Side-chain replacements in a nanobody against an archaeal PTS EIIB protein

A phenylalanine in a helix was the only aromatic residue of the site, among aliphatic, polar and charged neighbours. The target was a PTS EIIB type-2 domain-containing protein from Archaea, possibly a single domain of it, and the binder was a nanobody of 117 residues.

Target sequence: MTYSYILGRELKVLTVCGVGQGSSLIMKMFVDDVFKELGIPAKVEPTEILTAKAGGADIIVCSIIHEPELKGSAKIIVGLKSLVDKKEMREKITKALLDAGWIEKK

Starting nanobody: EVQLVESGGGLVQPGRSLTLSCAASGSIFSTDVFGWYRQAPGKQRELVAAIEDGNPGYADSVKGRFTISRDNAKNSIYLQMNSLRPEDTALYYCARTLSEDADFTYWGQGTQVTVSS

Modelled complex:
Amino acid sequence: MTYSYILGRELKVLTVCGVGQGSSLIMKMFVDDVFKELGIPAKVEPTEILTAKAGGADIIVCSIIHEPELKGSAKIIVGLKSLVDKKEMREKITKALLDAGWIEKK
Amino acid sequence: EVQLVESGGGLVQPGRSLTLSCAASGSIFSTDVFGWYRQAPGKQRELVAAIEDGNPGYADSVKGRFTISRDNAKNSIYLQMNSLRPEDTALYYCARTLSEDADFTYWGQGTQVTVSS
């Protein structure tokens, strides 16, 4: 199944793993791969919770333990159980994009 | 309490290989995430490779040349670096993020890799 990306612009995506920047960099690397595989232009940047809560991002991808705290900080919030499971990432990100109407089935 | 000790760095010619090791103190869990990072002079620190259990990931600049692995019995994480280039010259760090507390990442002190003719 393939999808068409509706918005056409580069998405601003933040990765968040609390105060530890190392885990956010790990998320960034794998999330970058997911957006490349989907063919969706995205600028993925690691950040801290407080910065992410200030707003401005289209999507926040975070460790699932932080999802409730970040609710409302971006249009899409994706909580992950694993920092490195690209299958989980792709499935959750794809569903969130579909639910938001930012992608649609071809 | 977690300590990480990197080893295996050195001076090598372009095209050669090195294996970096990272010995972790204390118990490690299959859900802990380990990463290799590097910082070259004048550059920002970048993630090179990461592994959670048996699931590795790599930066684009090293895909196909570097392999991360872990040996839970030895509490050790490895980075096999093949086809080394001068651009791989950097201080290499091992890092560990505990699965139960993604807020904290533990860092080693680093091991220098220099790739030069």

All structures and outcomes here were model predictions, and none came from an experiment. Numbering ran sequentially along each chain, not by an antibody scheme. Each variant was made from, and compared with, the parent sequence, meaning the best design up to that point. Replacements were always in the binder.

1. Y58M, in CDR2, was annotated as neutral for predicted affinity. It exchanged an aromatic ring for a flexible thioether. Neither the starting nanobody nor the variant could be placed reliably on the target, so no contacts could be compared. The parent sequence was retained.

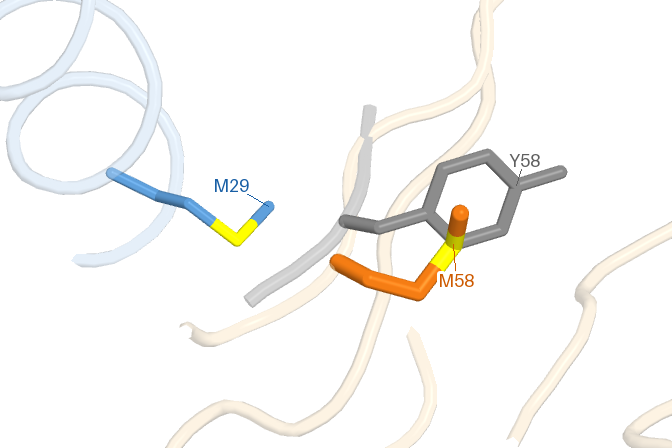
Y58M near target M29, with the old side chain gray, the new one orange and target residues blue, as in every close-up. The close-ups each come from a single predicted structure, whose polar contacts are dashed; a bond that most other predictions lack is treated as absent in the text.

2. If G57L+F104L were made, binding would probably be little changed, according to the prediction. One leucine added bulk to CDR2 and the other replaced an aromatic ring in CDR3. The binding geometry remained uncertain, and neither was kept.

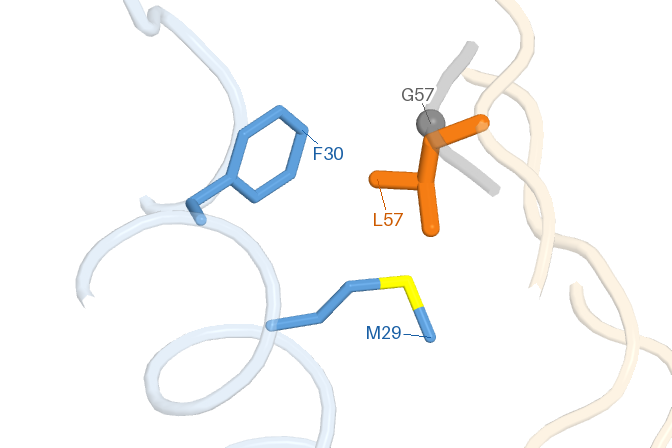
G57L with target M29 and F30.

3. As a result of G57R, predicted affinity held about level. A long, positively charged side chain at this CDR2 position did not settle the nanobody into a defined orientation, and the glycine stayed.

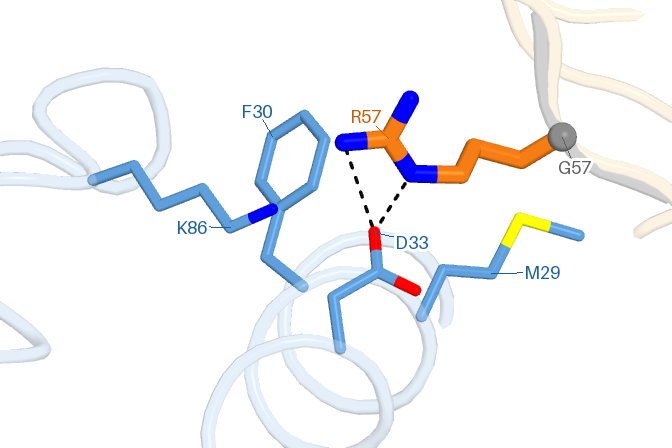
G57R with target M29, F30, D33 and K86, the old binder overlaid on the new pose.

4. V33D+T97S made the nanobody bind worse in the model and was dropped. It put a charge in place of a hydrophobic CDR1 side chain and removed a methyl group from CDR3. Lost nonpolar surface may have mattered, but there were no dependable contacts to test that idea, and the two effects could not be separated.

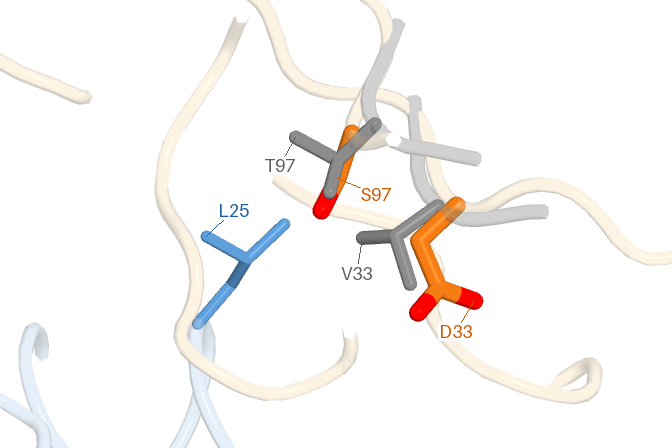
V33D+T97S with target L25, the old binder overlaid on the new pose.

5. The E52V variant showed essentially unchanged predicted binding. Trading a CDR2 carboxylate for a small, branched hydrocarbon left the interface unresolved, and the parent sequence stood.

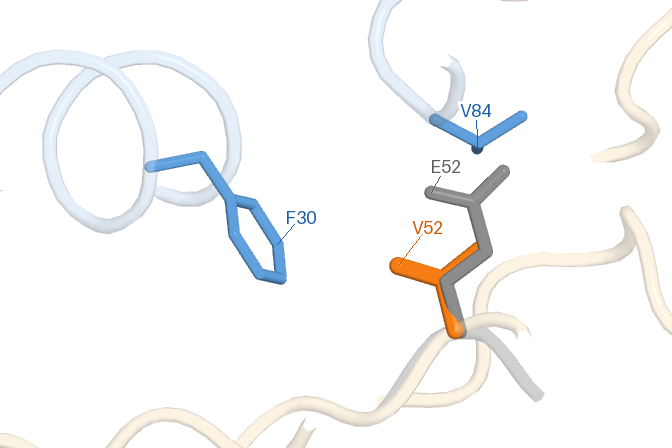
E52V with target F30 and V84, the old binder overlaid on the new pose.

6. Checked in silico, G57L+T97A looked like a downgrade and was not kept. Alanine removed both the hydroxyl and the branching of binder T97. G57L had been tolerated alongside F104L, which cast suspicion on T97A, although it was not isolated and no trustworthy contacts were available.

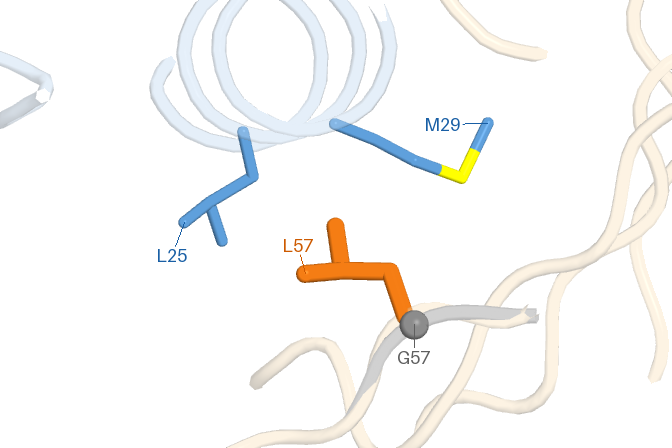
G57L with target L25 and M29, the old binder overlaid on the new pose.

7. For T31I, the computed annotation was affinity-neutral. Isoleucine preserved the branched shape of this CDR1 residue while making it more hydrophobic. The nanobody's placement was still unclear, and threonine was retained.

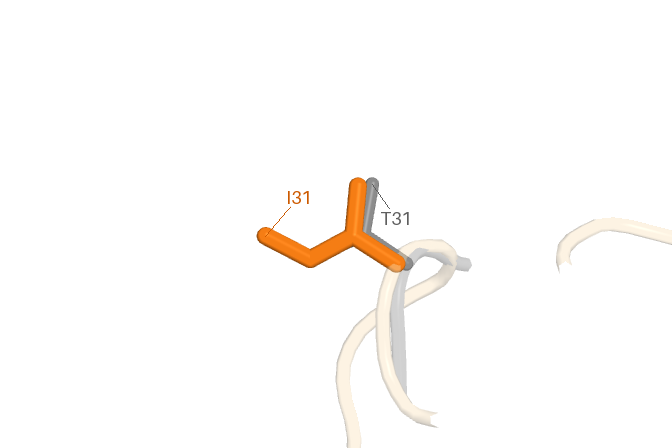
T31I, the old binder overlaid on the new pose, with no target residue near enough to draw.

8. With G57L+T97K, binding was predicted to be compromised. Lysine put a long, charged side chain where a compact threonine had been, and no reliable complex emerged to explain the loss. Once again a poorer variant had altered binder position 97. The parent sequence did not change.

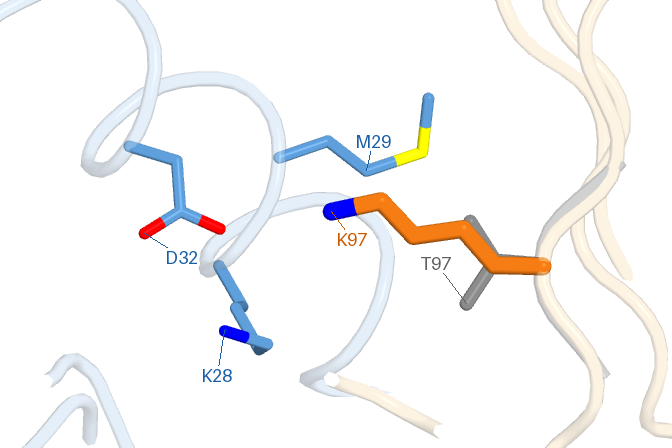
T97K with target K28, M29 and D32, the old binder overlaid on the new pose.

9. Following A50Q+T97S, modelled affinity decreased, and the pair was discarded. Glutamine enlarged a small CDR2 residue while serine trimmed binder T97, with the geometry still undefined. Every variant lacking that threonine had fared worse, which suggested that it was useful, though each had also carried another replacement.

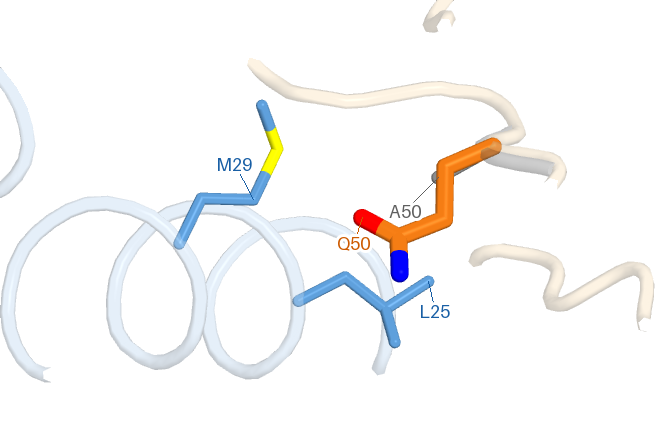
A50Q with target L25 and M29, the old binder overlaid on the new pose.

10. G57K left the nanobody binding much as before in the prediction. This time a pose could be read: the lysine lay against target M29 and F30 and formed a salt bridge with target D33. Its hydrocarbon stem and charged tip suited those neighbours, yet the plausible contacts brought no clear advantage, and it was not carried forward.

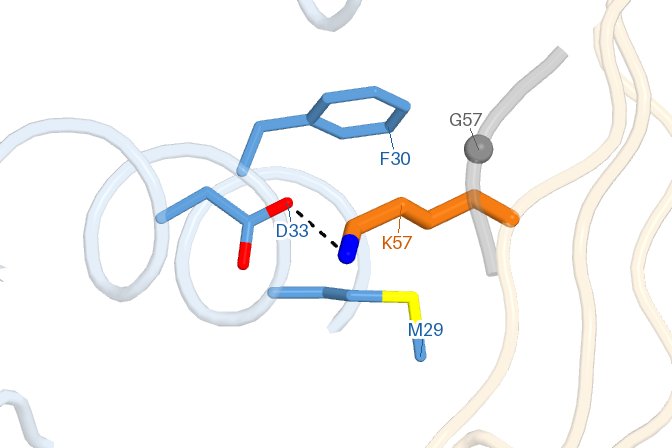
G57K with target M29, F30 and D33.

11. The E52Q+N55G variant showed better predicted binding and became the parent sequence. Whereas the starting nanobody had no settled orientation, binder Q52 now rested against target F30 and hydrogen-bonded to the backbone of target V84 and K86. An amide can donate hydrogen bonds as well as accept them, which might explain why it suited a place where glutamate and valine had given no defined interface. Binder G55 made no lasting contact but could have eased the CDR2 turn, so the gain belonged to the pair.

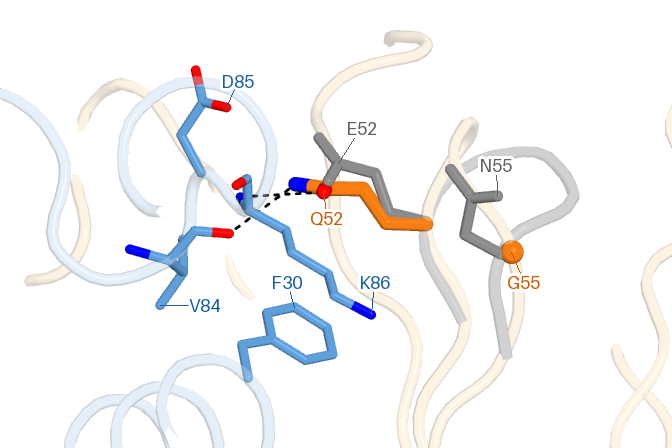
E52Q+N55G with target F30, V84, D85 and K86, the old binder overlaid on the new pose.

12. On an in silico check, G54E looked like an upgrade and joined the parent sequence. The CDR2 glycine had made no persistent contact, while the glutamate lay along target K87 and formed a salt bridge with target R90. An acidic side chain probably helped by complementing this positively charged stretch of helix.

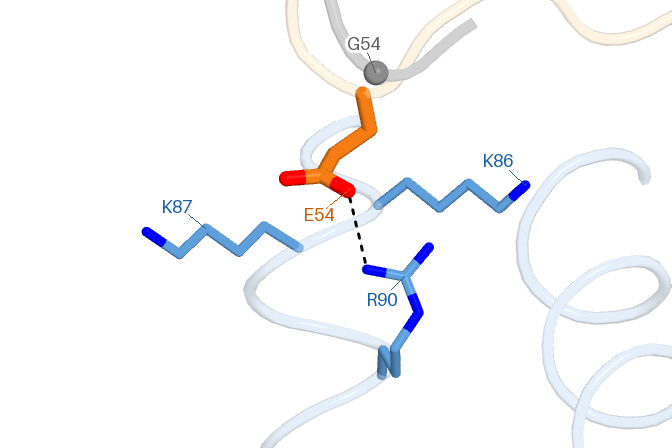
G54E with target K86, K87 and R90.

13. S99R was annotated as enhancing predicted affinity and was carried forward. The CDR3 serine had hydrogen-bonded through its backbone to target S82. Arginine kept that bond and added both packing and a salt bridge with target D85, the likely source of the gain. Elsewhere, binder E54 came against target K86, and binder V33 lost contact with target F30.

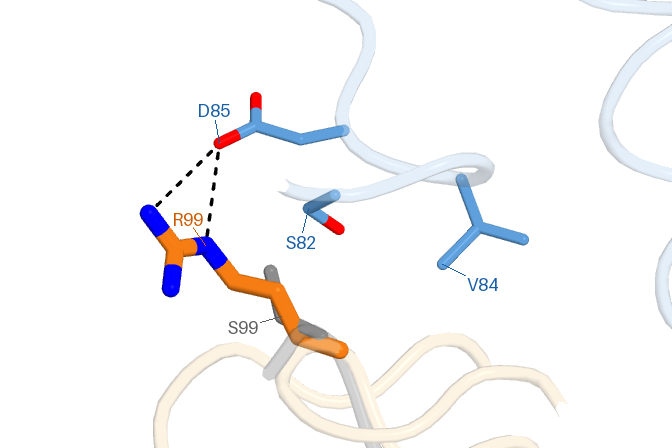
S99R with target S82, V84 and D85.

14. If G57W were made, binding would be expected to suffer badly. The glycine had only grazed target M29, F30 and D33. Tryptophan pressed against these and target K86 and hydrogen-bonded to D33, while binder A102 gained contact with target L83. However, binder A50 left target F30, and binder Q52 lost its packing and backbone hydrogen bond with target K86. The rigid ring seemed to make its contacts by displacing its CDR2 neighbours, and it was rejected.

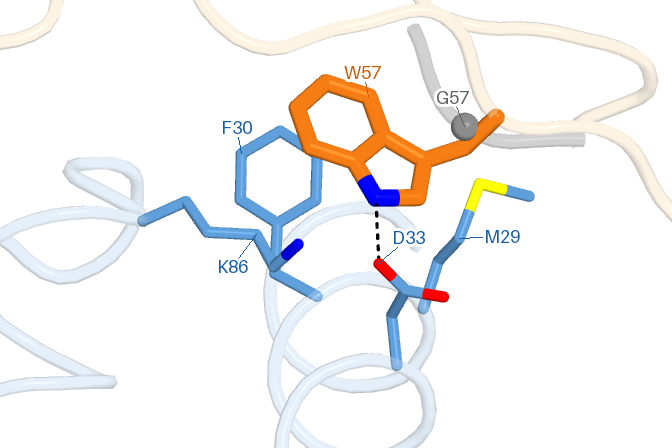
G57W with target M29, F30, D33 and K86.

15. As a result of D103L, computed affinity fell sharply, so the aspartate stayed. Both side chains at this CDR3 position lay against target V19, and no other contact changed. Leucine might have seemed the more natural partner for a valine, and the contacts did not explain the loss.

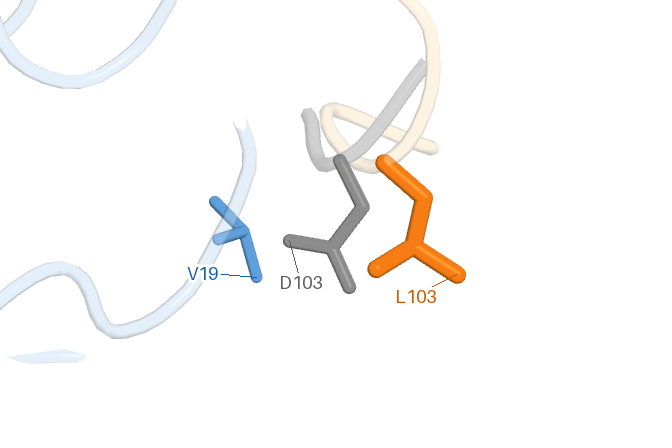
D103L with target V19.

16. R99F made the nanobody bind far worse in the model and was not adopted. Phenylalanine preserved the backbone hydrogen bond to target S82 and lay against target S82 and D85, but could not form the salt bridge. Packing was also lost between binder Q52 and target K86, and between binder T97 and target V84. Bulk was apparently no substitute for positive charge beside the aspartate.

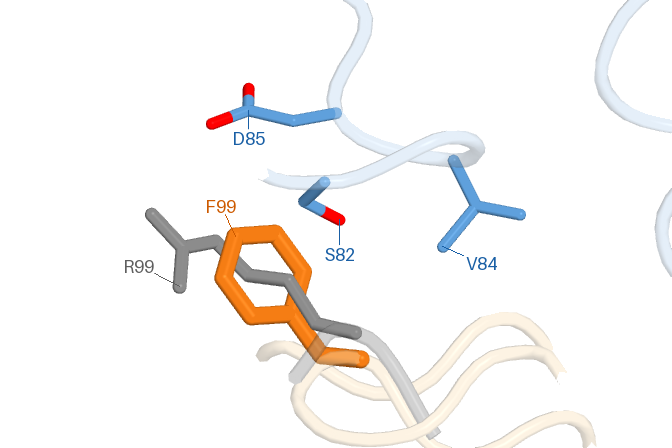
R99F with target S82, V84 and D85.

17. The E54D+R99S variant showed much poorer predicted binding and was set aside. Aspartate kept the charge of binder E54 but lost its contacts with target K86, K87 and R90, presumably because it was too short. Serine retained only the backbone bond to target S82, giving up target D85. Binder Q52 also lost its packing with target K86, while binder A102 met target L83. R99S undid an earlier gain, but the share due to E54D was not tested separately.

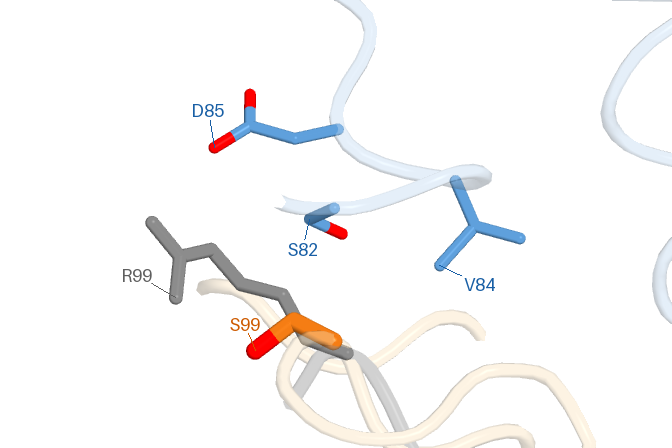
R99S with target S82, V84 and D85.

18. Checked in silico, V33Y+G57M looked like a severe downgrade, and the parent sequence was kept. Binder V33 had nestled against target I26 and V84, and binder G57 had skimmed target M29, F30 and D33. With both enlarged, the nanobody could no longer be positioned with confidence. Crowding was a reasonable inference, though either replacement could have caused it.

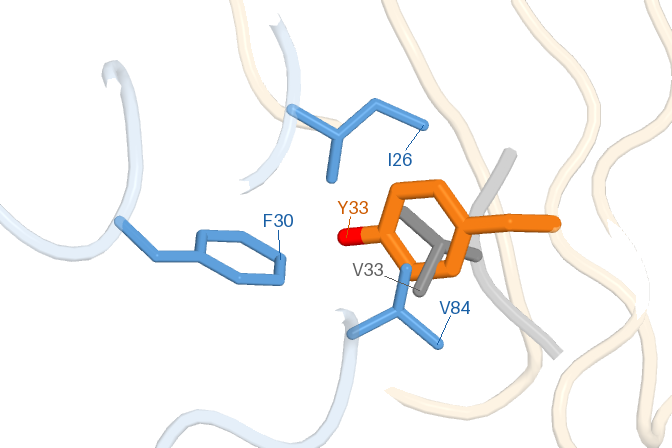
V33Y with target I26, F30 and V84.

19. R99N was annotated as strongly reducing predicted affinity, and arginine remained. Asparagine hydrogen-bonded to the backbone of target L83 but lost the interactions with target S82 and D85. Binder A102 gained packing with target L83, whereas binder Q52 lost its bond to the target V84 backbone and its packing with target K86, and binder T97 parted from V84. The new bond seemingly could not offset the missing salt bridge and the loosening around it.

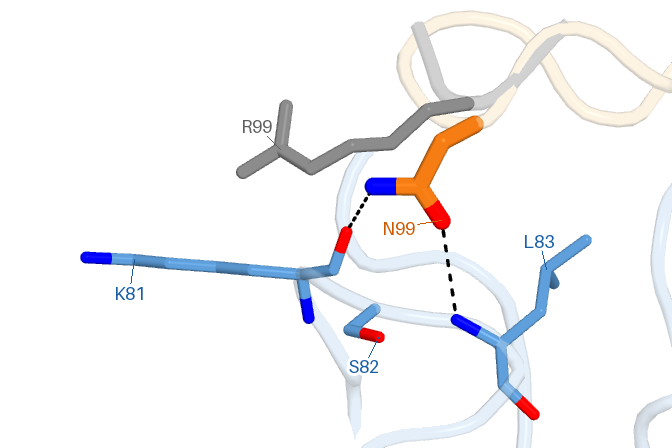
R99N with target K81, S82 and L83, the old binder overlaid on the new pose.

The best design overall was variant 13, carrying E52Q+G54E+N55G+S99R. It was predicted to bind far better than the starting nanobody, with moderate confidence in its interface.

Final nanobody: EVQLVESGGGLVQPGRSLTLSCAASGSIFSTDVFGWYRQAPGKQRELVAAIQDEGPGYADSVKGRFTISRDNAKNSIYLQMNSLRPEDTALYYCARTLREDADFTYWGQGTQVTVSS

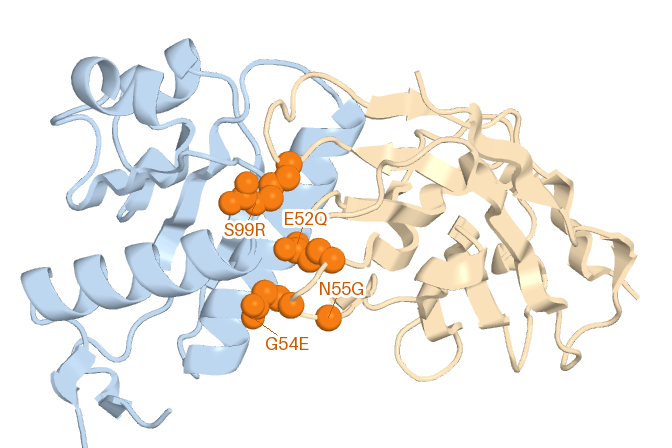
The whole final complex, with the target pale blue, the binder pale orange and the side chains that differ from the start as orange spheres.

Against this target, the predictions favored compact side chains over the hydrophobic patch and long, complementary charges beside it. Binder V33 and T97 covered target I26 and V84, and binder A50 met target F30. A glutamine at binder position 52, introduced together with G55, both touched F30 and bonded to the target backbone. Position 54 did best with a glutamate reaching target R90, and position 99 with an arginine pairing with target D85.

The framework also contributed in the model, although it was never varied. Binder Y37, L47 and W107 lay along the target helix spanning G22 to M29, and binder D60 paired with target K36, which also had the like charge of binder K63 nearby.

The predictions argued against an uncharged residue at binder position 99, tryptophan at 57 and leucine at 103. Less directly, because the evidence came from paired replacements, they discouraged altering V33, A50 or T97 and shortening E54. They favored new contacts that left the Q52 hydrogen bonds and the existing salt bridges intact.